Ranking antibody variants against an AraC-type domain protein

The target was an AraC-type arabinose-binding/dimerisation domain-containing protein from a marine metagenome.

Target sequence: MERYYLLFRHRPNWFPFNILIHRMLDNDHGEGVHNHTCPYITIILKGGYWETTSKGKFWRKPGYIGFRSADHLHRVDLEKNVNTMTLFIPGPFGTRKTKRADYKTNF

Starting antibody Fv, with heavy (HC) and light (LC) chains each numbered sequentially: VH: QVQLVQSGAEVKKPGASVKVSCKGSGYTDTDRDVHWVRQAPGQRLEWIGEILALFGKGRYNQKFKGRVTLTVDISASTAYMELSSLRSEDTAVYYCAREEYKRPGQFIWGQGTLVTVSS VL: DVVMTQSPLSLPVTPGEPASISCRSSQSLQLAKYHNALNWYLQKPGQSPQLLIYGASNRDSGVPDRFSGSGSGTDFTLKISRVEAEDVGVYYCMQYAQEPLTFGQGTKVEIK

Structure prediction before any mutation:
Amino acid sequence: MERYYLLFRHRPNWFPFNILIHRMLDNDHGEGVHNHTCPYITIILKGGYWETTSKGKFWRKPGYIGFRSADHLHRVDLEKNVNTMTLFIPGPFGTRKTKRADYKTNF
Amino acid sequence: QVQLVQSGAEVKKPGASVKVSCKGSGYTDTDRDVHWVRQAPGQRLEWIGEILALFGKGRYNQKFKGRVTLTVDISASTAYMELSSLRSEDTAVYYCAREEYKRPGQFIWGQGTLVTVSS
Amino acid sequence: DVVMTQSPLSLPVTPGEPASISCRSSQSLQLAKYHNALNWYLQKPGQSPQLLIYGASNRDSGVPDRFSGSGSGTDFTLKISRVEAEDVGVYYCMQYAQEPLTFGQGTKVEIK
């Protein structure tokens, strides 16, 4: 995964959000089901991906807007030969400081 | 490479239940979904459902509503399909199929298990 | 449910001649501009299904180049440029765009 920081490369702790573009290069393989340490918004700009959640497996296409809590667990699978890019807007730090999954990222 | 080995053929009476096992081999069989598909004699392949291994939760073709239960024993690398209230039209070969890494809709298939339902 | 319809259902062929199998879906299988959620499987006599073509047009590893897939949206075709004796079996298209996953009726290819 390539990350393109549009607002802050190193977000101050007091600032309530950031804005990134993700260029998705890898499946969520070997990481399993995971979550993030903060609430976030994700918007698919190009391509698409399969999202597996506790509720099922869904094809997420361009224009999809996901509003996610920090507790949202999912696995993402890419289709071969589909180039996928998302807009990622992580929210405030500190709403969930405990790591809930083996996946760790600072946004 | 991943290999799926299913339990042996079964003969059942109408109204009984059957539980077919599907043992994975190799190190990747617990991180992908396991699908179940059947083929009645001379008929097309028919999707029964899938078990979402990471969540331990099955999703089912509505045709089998209430009669099928899919489970996984992750520690044994074994998936199970239980079909209850058997009818003669449930006579089929039952396949387990594991979705390949980075290949949605592409399966590695077990050898099949013949289930015969006769009075 | 997405209904998959194959034609023909029986296809006797002379070795060395071409064969063509049609698959039509009741709903579009297009996931992206150049990507369709349709695979082709071959079930040889007494065997489990094996993948031939994925994403409508991509040959699986080890599949001979006499097999080709084409089509988009709702209409798909599998072609065999020169049928060989080892190509005997039942060919299925399968969609994975939505659940339940559904298969075509199958096309039985046999040597006449």
């Amino acid at each position: 995964m390539e990350r393109y920081y549009l607002l802050f490369r190193h977000r101050p702790n007091w600032f309530p959000f950031n804005i990134l573009i993700h260029r998705m290069l890898d499946n969520d393989h070997g990481e399993g089901v995971h979550n993030h340490t903060c609430p976030y918004i994700t918007i698919i700009l190009k391509g698409g991906y399969w999202e597996t959640t506790s509720k099922g497996k869904f094809w997420r296409k361009p224009g999809y807007i996901g509003f996610r809590s920090a507790d949202h667990l999912h696995r993402v699978d890419l289709e071969k030969n589909v180039n996928t890019m998302t807009l990622f807007i992580p929210g405030p730090f500190g709403t969930r400081k405990t790591k809930r999954a083996d996946y760790k990222t600072n946004f | 490479q991943v290999q799926l080995v299913q339990s042996g053929a079964e003969v059942k009476k109408p109204g009984a239940s059957v539980k077919v096992s599907c043992k994975g081999s190799g190190y990747t069989d617990t991180d992908r979904d396991v699908h179940w598909v059947r083929q009645a004699p001379g008929q097309r392949l028919e999707w029964i459902g899938e078990i979402l291994a990471l969540f331990g939760k099955g999703r089912y073709n509505q045709k089998f509503k209430g009669r099928v239960t899919l489970t996984v024993d992750i520690s044994a690398s074994t998936a199970y399909m239980e079909l209850s209230s058997l009818r003669s039209e449930d006579t089929a070969v039952y396949y387990c199929a594991r979705e390949e890494y980075k290949r949605p809709g592409q399966f590695i298939w077990g050898q099949g298990t013949l289930v015969t339902v006769s009075s | 449910d997405v209904v998959m319809t194959q034609s023909p259902l029986s296809l006797p062929v002379t070795p060395g001649e071409p064969a063509s199998i049609s698959c039509r879906s009741s709903q579009s299988l297009q996931l992206a501009k150049y990507h369709n959620a349709l695979n082709w499987y071959l079930q040889k006599p007494g065997q489990s299904p094996q993948l031939l073509i994925y994403g409508a047009s991509n040959r699986d590893s080890g599949v001979p180049d006499r097999f080709s897939g084409s089509g988009s949206g709702t209409d798909f075709t599998l072609k065999i440029s020169r049928v060989e004796a080892e190509d005997v079996g039942v060919y299925y298209c399968m969609q994975y765009a939505q659940e339940p996953l559904t298969f075509g009726q199958g096309t039985k290819v046999e040597i006449k």

Every structure and binding outcome here was computed, and none was measured.

Grafting LC Y54Q onto the starting design improved its predicted grip on the target. The framework tyrosine had rested against target K80 and hydrogen-bonded to it, whereas glutamine bonded to target E79. LC H35 switched from that glutamate to the backbone of target N81, and HC E99 gained a salt bridge to target R75, so the benefit may have been partly indirect. This mutant became the parent, the design to build on and beat.

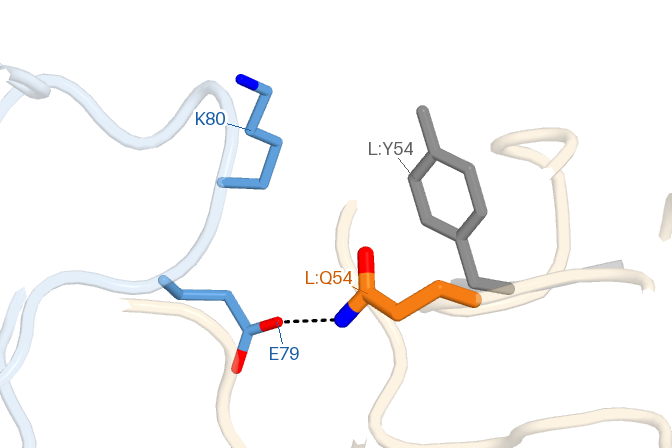
LC Y54Q beside target E79 and K80, with the old side chain gray, the new one orange and target residues blue. In every panel, a dashed line is a polar contact in that particular model; the description keeps to bonds found in a majority of the models.

Introduced together, HC L52W and LC A32S were a setback for predicted binding. The leucine had grazed target T52 to S54, G56 and K57, and the alanine had brushed target G47. Tryptophan may have been too bulky, but the mutant could not be placed reliably, and neither replacement was tested alone.

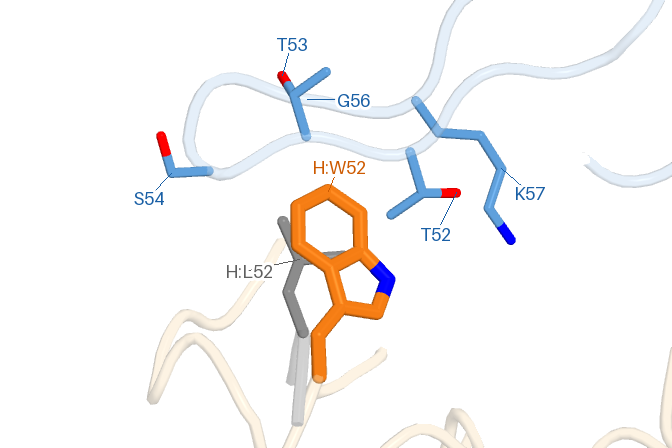
HC L52W with target T52, T53, S54, G56 and K57.

With LC Y96N, expected affinity fell sharply. In the parent, this CDR-L3 tyrosine lay against target W50 and E79 and hydrogen-bonded to the latter. No dependable pose emerged for the mutant, but a short amide would plausibly lack both the reach and the broad face of the ring.

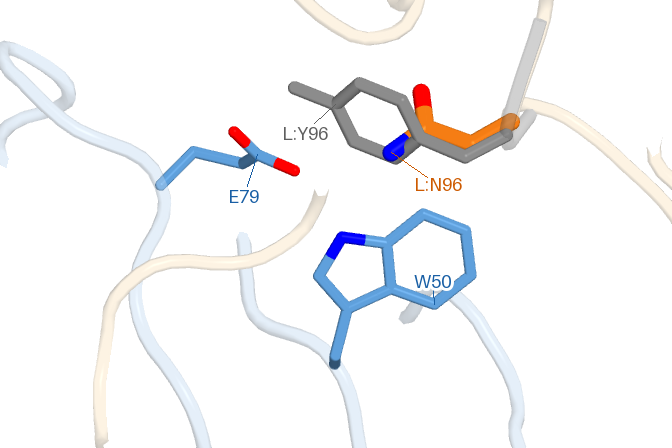
LC Y96N with target W50 and E79.

Adding HC D33H and LC L31I to the parent greatly loosened its modelled grip. The aspartate had formed salt bridges with target K57 and R75. The leucine had nestled against target W50, W59 and E79, with its backbone bonded to W59. Losing the charge or changing the branching could each have hurt, and the mutant's uncertain pose left the question open.

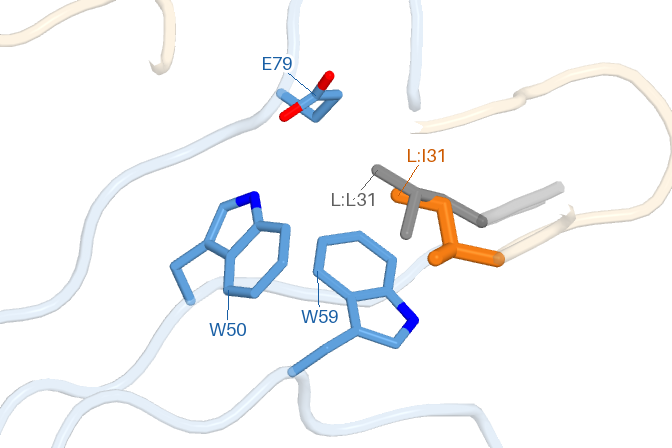
LC L31I with target W50, W59 and E79.

HC D31N was a neutral change for predicted binding, and the parent stayed. The aspartate had touched target V33 and bonded to target R75 through its own backbone, while asparagine only skimmed R75. Elsewhere, HC K102 met target G30 and HC R103 paired with target D28, perhaps compensating.

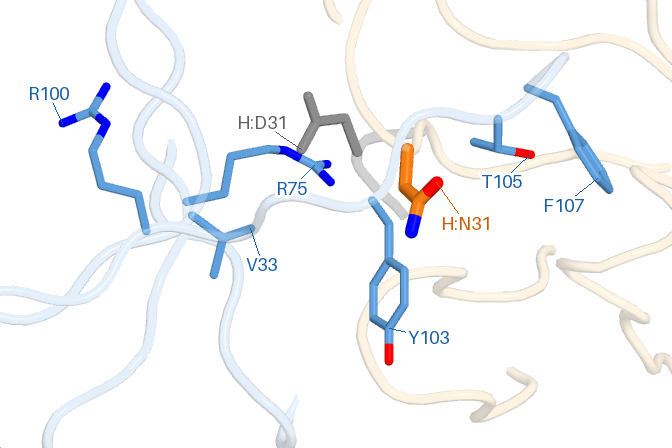
HC D31N with nearby target residues, including V33 and R75.

With LC H35F, computed affinity increased. The CDR-L1 histidine had contacted target N81 and V82, bonding to the N81 backbone. Phenylalanine kept V82 and reached target W50, W59 and E79, suggesting that this tryptophan-rich patch suited a nonpolar ring. The gain came even though LC L31 and LC Y96 lost touch with target E79. This mutant became the parent.

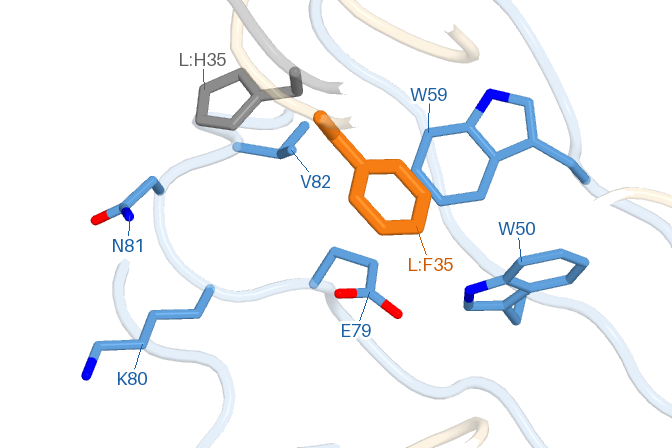
LC H35F with target W50, W59 and E79 to V82.

Grafting HC D31N and LC F35L onto that parent loosened its predicted grip. This time asparagine preserved the aspartate's contacts. Leucine held target W59 and E79 but let go of W50 and V82, and LC A32 also lost target V82. Since HC D31N alone had been neutral in the previous parent, the missing ring was the likelier cause.

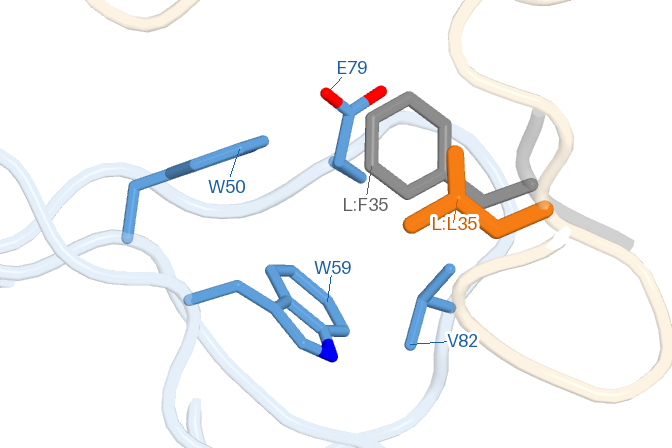
LC F35L with target W50, W59, E79 and V82.

Introduced as a pair, HC V34T and LC F35L were a large setback for modelled binding. Leucine again missed target W50, while neither residue at HC 34 steadily touched the target. Salt bridges from HC R32 to target D77 and from HC E99 to target R75 disappeared, although LC Y96 regained target E79. Threonine might have disturbed the support for CDR-H1, but its share could not be separated.

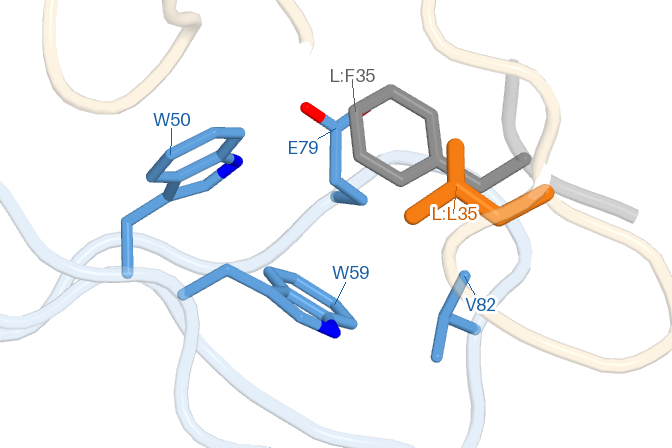
LC F35L among target W50, W59, E79 and V82.

With HC Y27M and LC F35L, expected affinity decreased. HC 27 made no lasting target contact before or after, so its role went unexplained. Leucine once more lacked target W50, and LC A32 lost target V82. A restored hydrogen bond from LC Y96 to target E79 was apparently not enough to make up the difference.

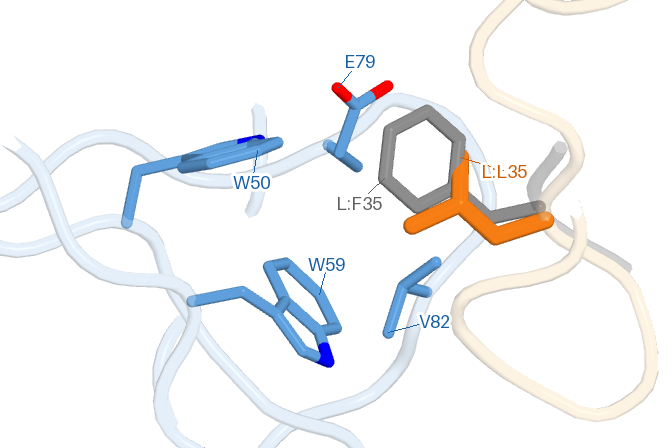
LC F35L beside target W50, W59, E79 and V82.

Placing HC K102T in the parent left its predicted grip about the same. The CDR-H3 lysine had leaned on target D28 and bonded to its backbone, whereas threonine settled against target G30 and D77. It looked like an even trade, and the replacement was not kept.

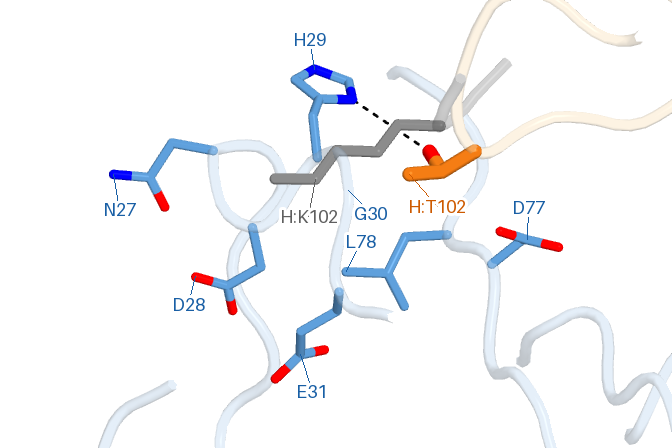
HC K102T with target N27 to E31, D77 and L78.

HC T30A was neutral for computed binding and was not carried forward. Neither threonine nor alanine consistently engaged the target, which probably explained why trimming this CDR-H1 side chain mattered so little.

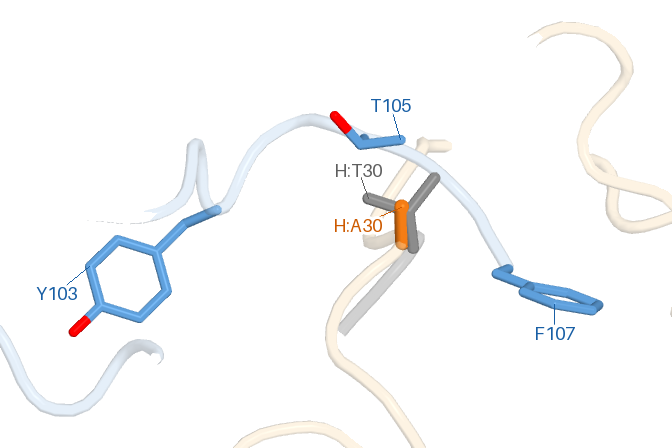
HC T30A with target Y103, T105 and F107.

With HC K102R and HC G105F, predicted affinity rose. Arginine exchanged the lysine's hold on target D28 for hydrogen bonds to target N27 and the backbones of target E31 and V76. It also formed a salt bridge with target D77, while HC R32 lost both its own bridge there and its like-charge approach to target R75. Phenylalanine covered target W50 and K57, where glycine had made no steady contact. Either replacement or both could have supplied the gain, and the double mutant became the parent.

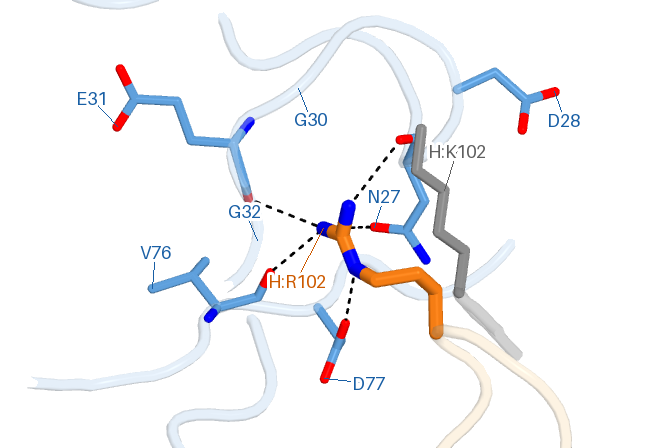
HC K102R with nearby target residues, including N27, D28, E31, V76 and D77.

Grafting HC F55G and LC F35L onto this parent weakened its modelled grip. HC F55 had spread across target T52, T53, S54 and L73, but glycine scarcely reached S54, and HC K57 lost its bond to that serine's backbone. The LC leucine again gave up target W50. Removing either ring could have contributed.

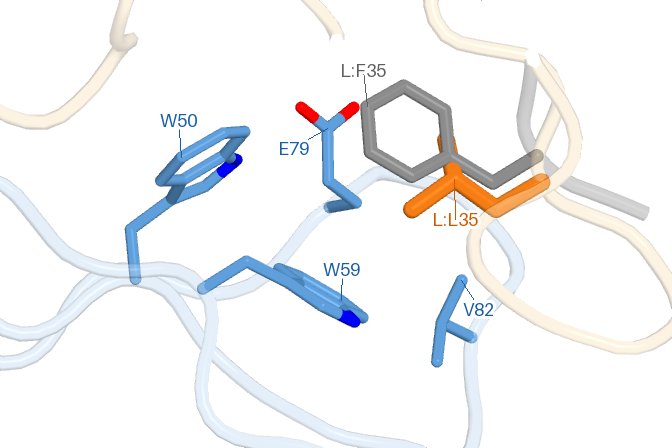
LC F35L near target W50, W59, E79 and V82.

Introduced into the parent, LC Y34N made little difference to predicted binding and was not retained. Tyrosine and asparagine both merely brushed target N81, so this ring seemed far less involved than its neighbor at LC 35.

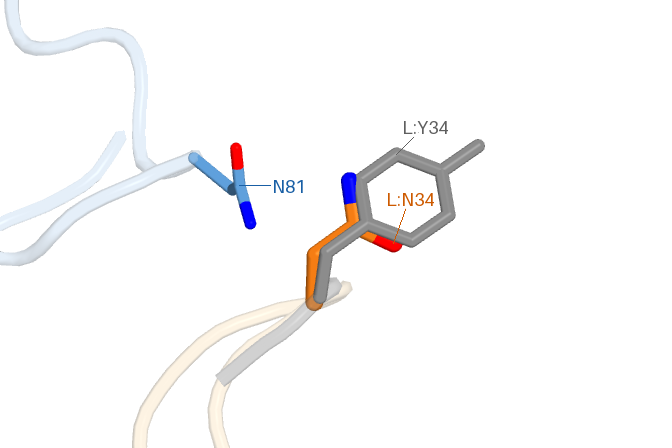
LC Y34N with target N81.

With HC L52E, expected affinity dropped. Like leucine, glutamate made only glancing contacts around target T52, T53, G56 and K57, and it formed no salt bridge with that lysine. HC K57 also lost its bond to the backbone of target S54. Confining a charge without a partner may have been costly.

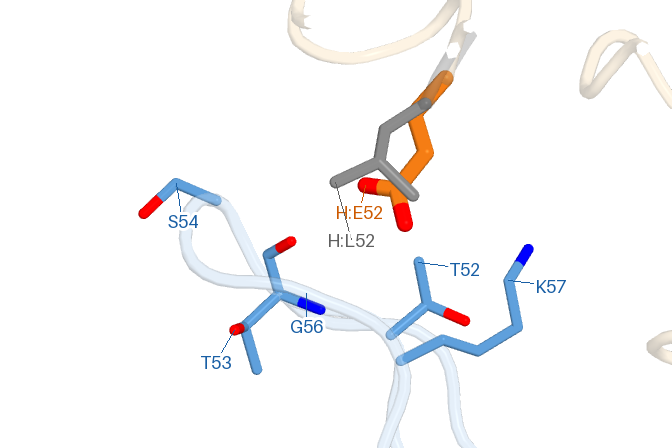
HC L52E with target T52, T53, S54, G56 and K57.

The best design overall carried LC Y54Q, LC H35F, HC K102R and HC G105F. Its predicted binding was far better than that of the start, with moderate confidence in the modelled interface.

Final sequence: VH: QVQLVQSGAEVKKPGASVKVSCKGSGYTDTDRDVHWVRQAPGQRLEWIGEILALFGKGRYNQKFKGRVTLTVDISASTAYMELSSLRSEDTAVYYCAREEYRRPFQFIWGQGTLVTVSS VL: DVVMTQSPLSLPVTPGEPASISCRSSQSLQLAKYFNALNWYLQKPGQSPQLLIQGASNRDSGVPDRFSGSGSGTDFTLKISRVEAEDVGVYYCMQYAQEPLTFGQGTKVEIK

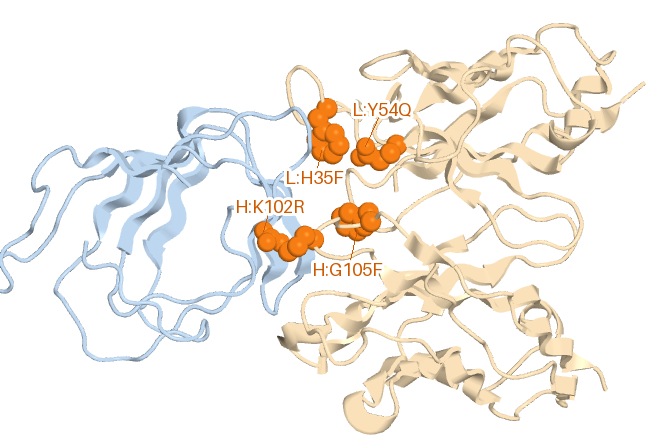
The whole final complex, with the target pale blue, the binder pale orange and side chains that differ from the start as orange spheres.

The predictions favored nonpolar cover for target W50 and W59, with leucine at LC 31 and aromatic rings at LC 35 and LC 96. They also favored phenylalanine at HC 105 together with arginine at HC 102, which reached target D77 and nearby backbone. Acidic side chains at HC 33, 50 and 99 matched the basic patch of target K57 and R75, glutamine at LC 54 offered target E79 a hydrogen bond, and HC F55 covered target T52 to S54 and L73.

The clearest things to avoid were a small polar residue at LC 96 and a negative charge at HC 52. Paired replacements also argued, less directly, against losing the rings at LC 35 and HC 55, enlarging HC 52, or disturbing HC D33, HC V34 and LC L31.